User: The target is an actinomycete deazaflavin-dependent oxidoreductase of the nitroreductase family: MGSRVLEVPGRKTGEPRRTPVNLLTLDHARYLVAPRGHTQWVRNLRASGRGRLLVGRRSESFTANELEDDDKPPVLRAYLKRWKVEVGVFFEGVGPDSSDEELRRIAPDHPVFRIEPFNGPGAPRPGSPQP

The starting minibinder is: DRERRFFIYSRRFLRLARRIARRLEREYGVDTSEIREKVRDLERNPPTLKSLGDLMDEFDYAFDEASEDDPDDELYGLEFDLDFLFFRIARLA

Predicted starting complex, target first:
Amino acid sequence: MGSRVLEVPGRKTGEPRRTPVNLLTLDHARYLVAPRGHTQWVRNLRASGRGRLLVGRRSESFTANELEDDDKPPVLRAYLKRWKVEVGVFFEGVGPDSSDEELRRIAPDHPVFRIEPFNGPGAPRPGSPQP
Amino acid sequence: DRERRFFIYSRRFLRLARRIARRLEREYGVDTSEIREKVRDLERNPPTLKSLGDLMDEFDYAFDEASEDDPDDELYGLEFDLDFLFFRIARLA
């Protein structure tokens, strides 16, 4: 299913903000895609560069890097292939069979983050509270 | 039965949206006139996933404005509840 709860510190208050997301795995990398665009979680994740993914009682901390528009087409294609029924209305008629050129056209409206597990000093551990 | 559940969850979403808009206006001074207008329209005309998403976009700006006043845990809980209902509705579309 891919569903997770994304938790990111609010950029103004630091308080954790939560939203449901679909986590995409593509070629051993993991991505978050924003079908409605530059929403609160996108703005907060840009500011923090870090967050947590929650599923049930488990959590995983991550660092995030936002993709440049030119790098988005294969990720957007895979995302649409998996969730077109759920989110396709937000992609202006572009679908998983659209050309790379069409995917590049809509890319600026759809932020994409590649995420990596975060295990460095100060990293939250799975299941641990976060400041 | 998916179509029936879509409209049941959409009605719950609109009731929650109205509650949140009222709270944003009264407690945080956020102008919710456009939100309230859109809620009224969607109560009178069958919603679509697109029209509910447009309403979510309006709430995004409203919550951003409210966050300048350090909102309480209840408002953040309502924000999540609205997002979660929308997420559920998207699966029924």

How does it sit?

Reply: It binds through helices 3 and 4 and the loop between them. Its acidic residues face target Arg11, Lys12, Arg17, Arg36 and Arg43, while hydrophobic ones cover target Pro20, Val89 and Phe90. All structures and outcomes here are predictions, with no affinity measurements behind them.

User: Loop residue Asp64 pairs with target Arg11, Lys12 and Arg43, Phe86 in helix 4 contacts target Arg36 and Phe90, and terminal Ala93 grazes target Val85. Tighter or looser after p.Asp64Glu, p.Phe86Pro and p.Ala93Val?

Reply: Far looser, by prediction, and no reliable pose emerges. Proline may disrupt helix 4, but the substitutions are not tested separately.

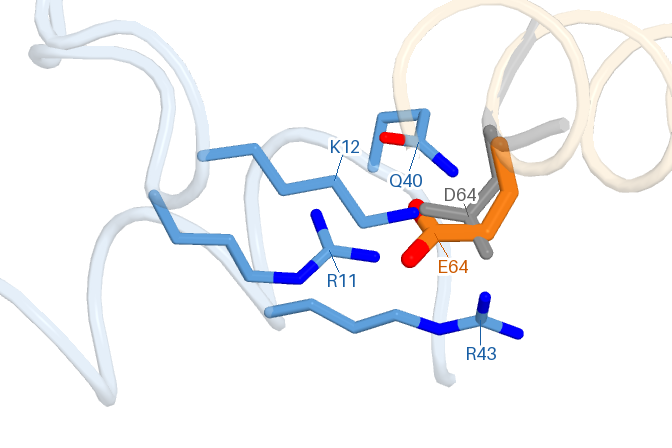
Overlay of p.Asp64Glu on the parent pose (old side chain gray, new orange), with target Arg11, Lys12, Gln40 and Arg43 in blue. These views use one predicted model apiece and draw its polar contacts as dashes; the text goes by what most predictions agree on, which may be fewer bonds.

User: Does p.Asp64Ala alone, removing that same carboxylate, give better affinity than the parent sequence?

Reply: No, predicted affinity is much poorer. Alanine only brushes target Gln40, losing the salt bridges and a backbone hydrogen bond to target Lys12. An acid probably anchors the loop in this basic cluster.

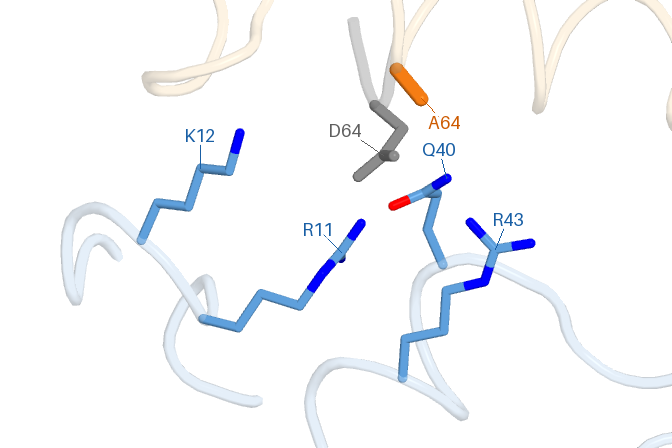
p.Asp64Ala with target Arg11, Lys12, Gln40 and Arg43.

User: In helix 3, Asp57 pairs with target Arg36 and Asp60 contacts target Thr39 and Gln40. In helix 4, Tyr76 lies against target Glu15 and Arg17. Do p.Asp57Tyr, p.Asp60Ser and p.Tyr76Glu make the binder stick better?

Reply: No, modelled binding is far worse. Tyr57 reaches target Phe90, Ser60 hydrogen-bonds to target Arg36 and Glu76 touches target Arg17. However, the binder shifts and loses salt bridges to target Arg11 and Lys12, which may outweigh these contacts.

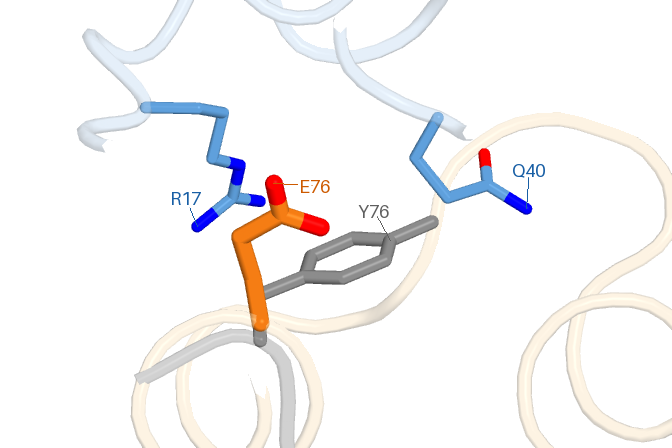
p.Tyr76Glu with target Arg17 and Gln40, the parent overlaid on the mutant pose.

User: Gly53 in helix 3 skims target Arg36 and Phe90. Does p.Gly53Tyr undermine the parent sequence's binding?

Reply: Yes, severely, according to the prediction. There is no dependable pose, perhaps because the ring cannot fit where the helix approaches the target so closely.

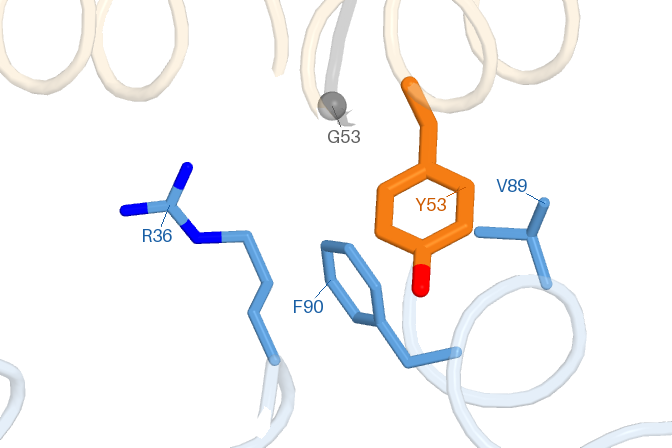
p.Gly53Tyr with target Arg36, Val89 and Phe90.

User: Leu49 in helix 3 rests on target Val89. Tighter or looser after p.Leu49Gln?

Reply: Looser, as computed. Glutamine keeps that contact and hydrogen-bonds to the target's Val85 backbone, but binder Asp57 loses its salt bridge. A polar amide may suit this hydrophobic spot less well.

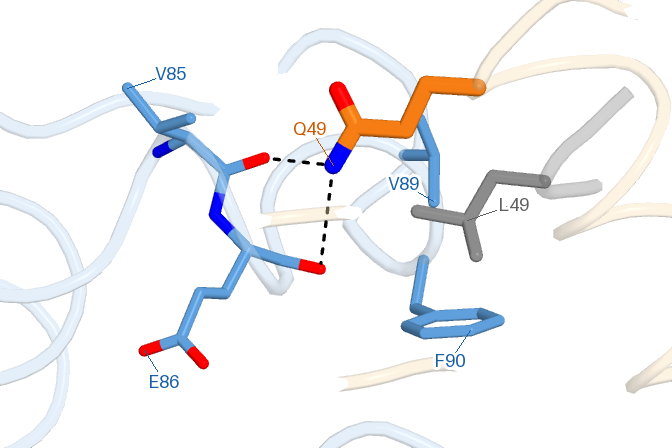
p.Leu49Gln with target Val85, Glu86, Val89 and Phe90.

User: Met56 in helix 3 contacts target Arg36, Tyr76 covers target Glu15 and Arg17, and Asp83 in helix 4 meets target Thr19 and Pro20. Do p.Met56Asp, p.Tyr76Gln and p.Asp83Tyr raise affinity?

Reply: No, expected affinity falls sharply, with no trustworthy pose. Lost packing or crowding at position 83 could be responsible.

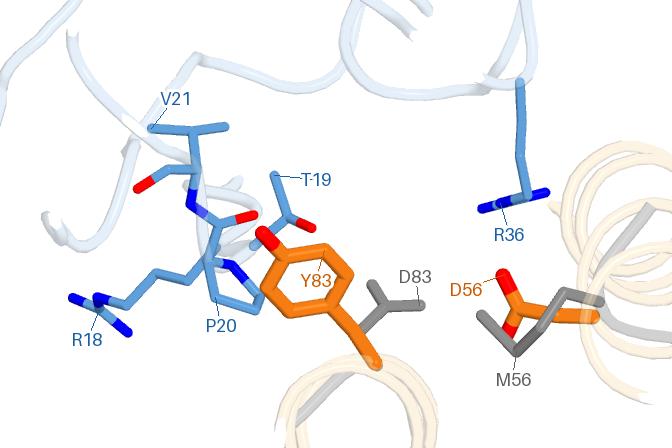
p.Asp83Tyr and p.Met56Asp overlaid on the parent pose, with target Thr19, Pro20 and Arg36.

User: Ser51 in helix 3 and Leu92 in helix 4 make no lasting target contact, while Asp83 hydrogen-bonds to target Thr19. Do p.Ser51Asp, p.Asp83Gln and p.Leu92Val improve binding?

Reply: No, predicted binding worsens. Gln83 hydrogen-bonds to target Arg36 and the Pro20 backbone, while the other two stay off the interface. The pose moves and binder Asp57 loses its salt bridge, possibly offsetting the new bonds.

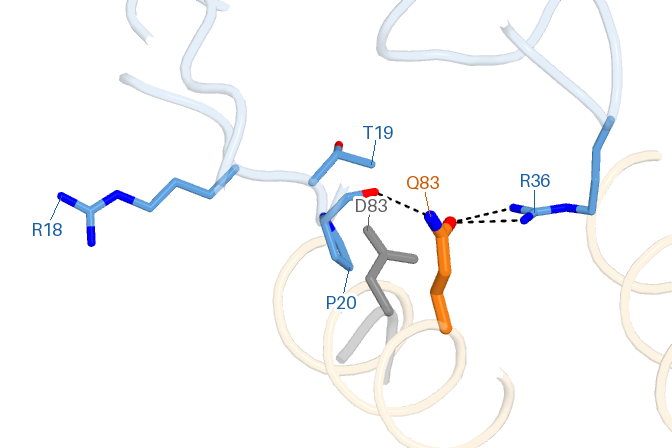
p.Asp83Gln with target Arg18, Thr19, Pro20 and Arg36.

User: Back at Leu49, against target Val89, does p.Leu49Phe undermine binding?

Reply: Yes, greatly, in the model. The ring contacts target Glu86 and Val89, but binder Asp83 loses its hydrogen bond to target Thr19. With glutamine also worse, leucine's shape may matter as well as its hydrophobicity.

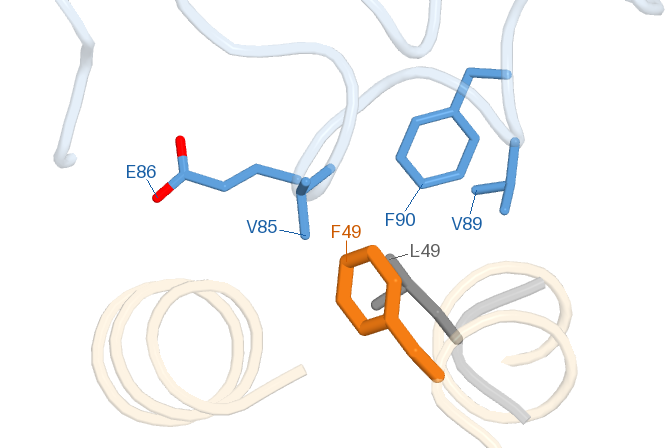
p.Leu49Phe with target Val85, Glu86, Val89 and Phe90.

User: Along helix 4, Glu79 pairs with target Arg17, Phe86 contacts target Arg36 and Phe90, and Arg91 pairs with target Glu86. Tighter or looser after p.Glu79Phe, p.Phe86Asn and p.Arg91Glu?

Reply: Predicted looser. Phe79 and Asn86 make no stable contact, and Glu91 only grazes target Ser3 and Glu86. Losing two salt bridges and aromatic packing together is the likely cost.

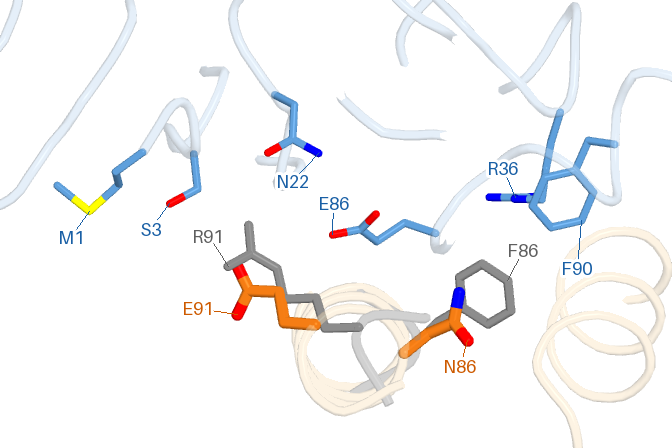
p.Arg91Glu and p.Phe86Asn with target Ser3, Asn22, Arg36, Glu86 and Phe90.

User: Tyr61 in helix 3 brushes target Arg43. In helix 4, Phe80 covers target Val5 and Arg18 through Pro20, and Phe87 covers target Ser3 and Pro20 through Asn22. Do p.Tyr61Phe, p.Phe80Tyr and p.Phe87Arg give better affinity?

Reply: No, computed affinity is far poorer, and no convincing pose appears. Added polarity around target Pro20 is a plausible cause.

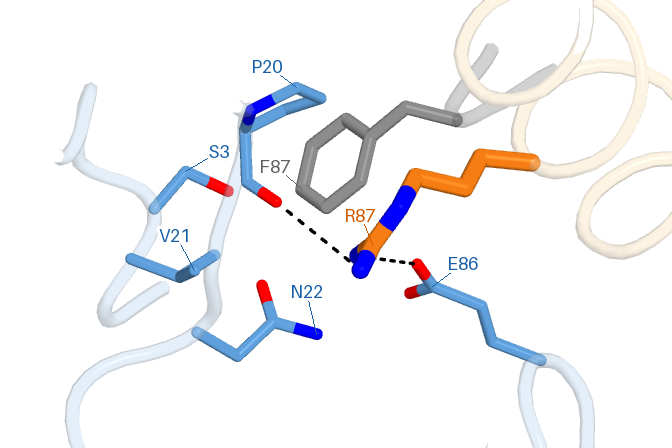
p.Phe87Arg with target Ser3, Pro20, Val21, Asn22 and Glu86.

User: Gly53 lightly touches target Arg36 and Phe90. Does p.Gly53Ala make the binder stick better?

Reply: No, it is predicted to bind worse. The methyl settles against target Phe90, so the contacts do not explain the decline.

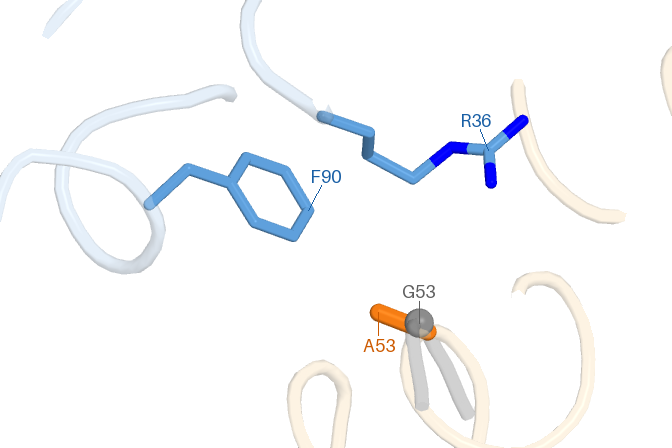
p.Gly53Ala with target Arg36 and Phe90.

User: Asp70 in the loop grazes target Thr13. Does p.Asp70Lys undermine binding?

Reply: No, it improves predicted binding, and this mutant becomes the parent sequence. Lysine still only grazes target Thr13, while binder Pro71 gains contact with target Glu15. The benefit may be indirect, through loop shape or reduced repulsion among nearby acids.

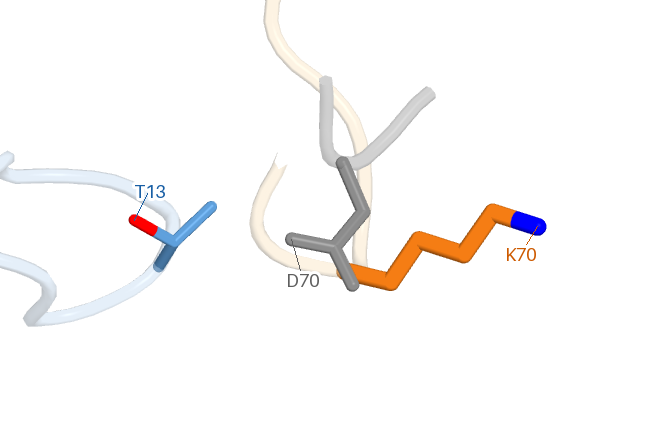
p.Asp70Lys with target Thr13.

User: Loop residue Glu68 now skims target Lys12 and Thr13. In helix 4, Phe84 brushes target Pro20 and Phe86 contacts target Arg36 and Phe90. Tighter or looser after p.Glu68Met, p.Phe84Ser and p.Phe86Tyr?

Reply: Much looser, as modelled. The binder moves, Met68 has no steady partner, and Ser84 and Tyr86 hydrogen-bond to target Glu60 and His28, respectively. These bonds outside the original site apparently cannot replace the lost packing.

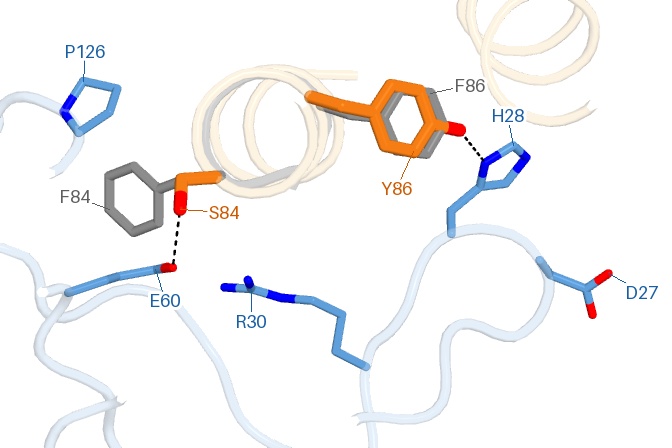
p.Phe86Tyr and p.Phe84Ser with target His28 and Glu60, the parent overlaid on the mutant pose.

User: In helix 3, Gly53 skims target Arg36 and Phe90, Asp57 pairs with target Arg36, and Phe63 contacts target Gln40. Do p.Gly53Ala, p.Asp57Leu and p.Phe63Glu give better affinity?

Reply: Yes, far better predicted affinity, and all three join Lys70 in the parent sequence. Ala53 packs against target Val89 and Phe90, and Leu57 against target Arg36 and Phe90. Glu63 forms a salt bridge with target Arg17, and binder Glu65 gains others with target Arg11 and Arg43. Hydrophobic packing and charge pairing probably cooperate. Ala53 alone hurts the starting design, so context seems to matter.

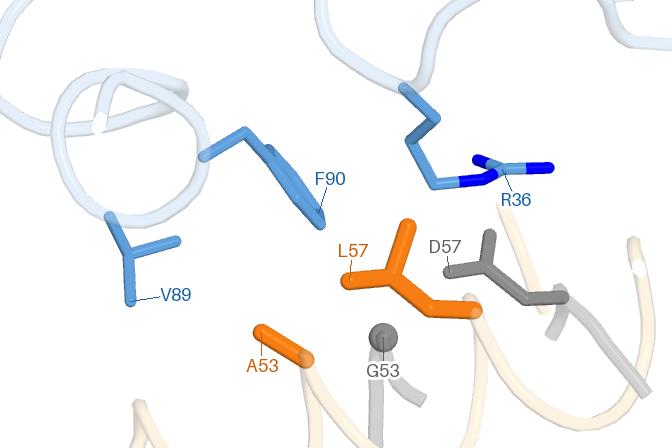
p.Gly53Ala and p.Asp57Leu with target Arg36, Val89 and Phe90.

User: Asp60 in helix 3 now pairs with target Arg36. Does p.Asp60Ile improve binding?

Reply: No, predicted binding is worse. Isoleucine contacts target Arg36 and Thr39 but cannot pair charges, and binder Glu63 and Glu65 each lose a salt bridge. With position 57 neutral, this acid may be especially useful.

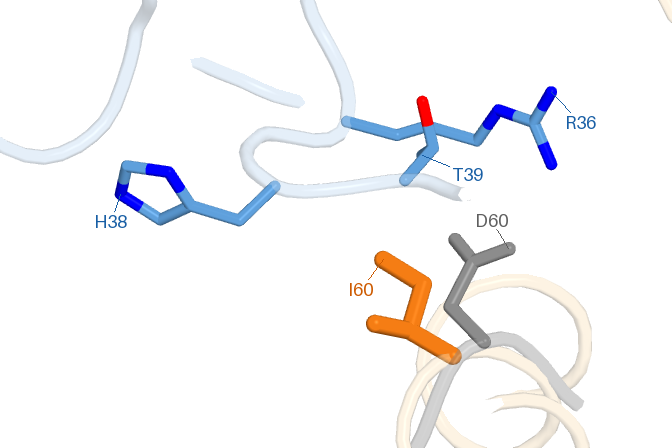
p.Asp60Ile with target Arg36, His38 and Thr39.

User: Met56 contacts target Arg36, Asp64 binds target Gln40 and Arg43, and Asp83 now pairs with target Arg36. Do p.Met56Leu, p.Asp64Ala and p.Asp83Gln undermine binding?

Reply: Yes, the prediction worsens. Leu56 keeps its contact and Gln83 hydrogen-bonds to target Pro20 and Arg36, but Ala64 hardly engages and binder Glu65 loses its salt bridges. Weaker charge pairing is the likely reason, consistent with the earlier p.Asp64Ala mutant.

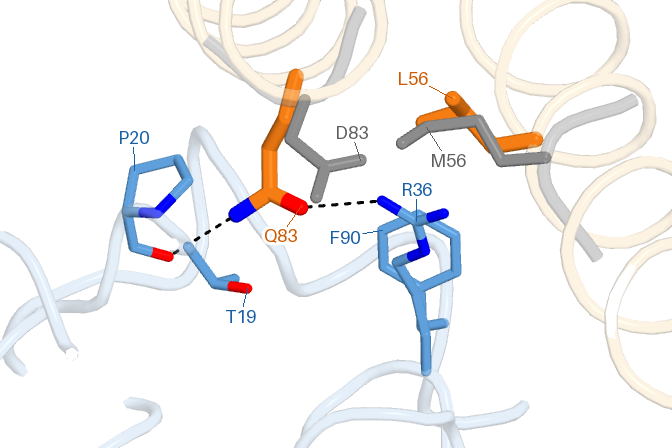
p.Asp83Gln and p.Met56Leu with target Thr19, Pro20, Arg36 and Phe90.

User: Leu57 lies against target Arg36 and Phe90, Lys70 grazes target Thr13, and Arg88 in helix 4 has no lasting contact. Tighter or looser after p.Leu57Asn, p.Lys70Asp and p.Arg88Ala?

Reply: Far looser, by prediction. Asn57 scarcely reaches its neighbors, and Ala88 stays off the interface. In a shifted pose, Asp70 binds target Thr13 and Arg17, while binder Glu63 loses its bridge to that arginine. Lost packing and a rearranged loop could both contribute.

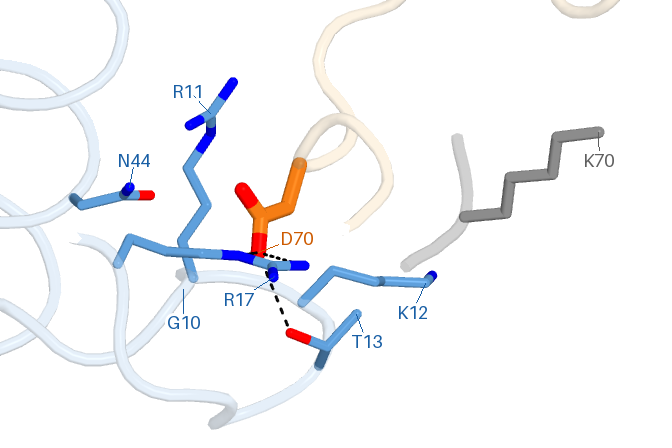
p.Lys70Asp with target Lys12, Thr13 and Arg17, the parent overlaid on the mutant pose.

User: Which design is best overall?

Reply: The one carrying p.Gly53Ala, p.Asp57Leu, p.Phe63Glu and p.Asp70Lys, confidently modelled and predicted to bind far better than the start: DRERRFFIYSRRFLRLARRIARRLEREYGVDTSEIREKVRDLERNPPTLKSLADLMLEFDYAEDEASEDKPDDELYGLEFDLDFLFFRIARLA

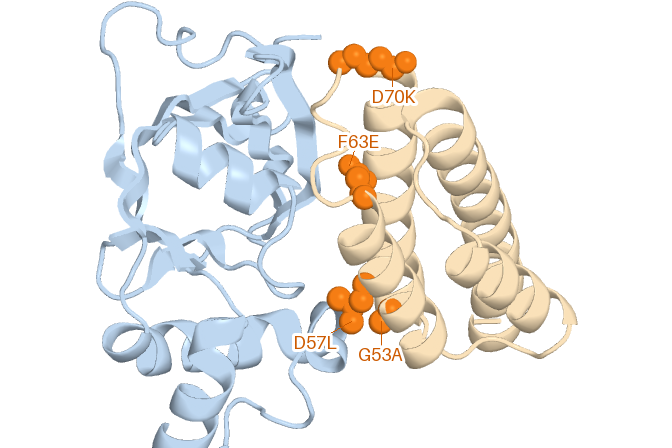
The final complex, target pale blue and binder pale orange, with changed side chains as orange spheres.

User: What does this target want from a binder?

Reply: The predictions favor acids facing its arginines: binder Asp60 and Asp83 at target Arg36, Glu63, Glu68 and Glu79 at target Arg17, and Asp64 and Glu65 at target Arg43, with Glu65 also reaching target Arg11. They also favor hydrophobic packing, with binder Ala53, Leu57 and Phe86 on target Phe90, and Phe80 and Phe87 on target Pro20. At binder position 70, lysine fares better than aspartate.

They argue against bulk at binder position 53, glutamine or phenylalanine at 49, and losing the acid at 60 or 64. Polar replacements for the interface phenylalanines and proline in helix 4 also look unfavorable, though that evidence comes only from combined substitutions.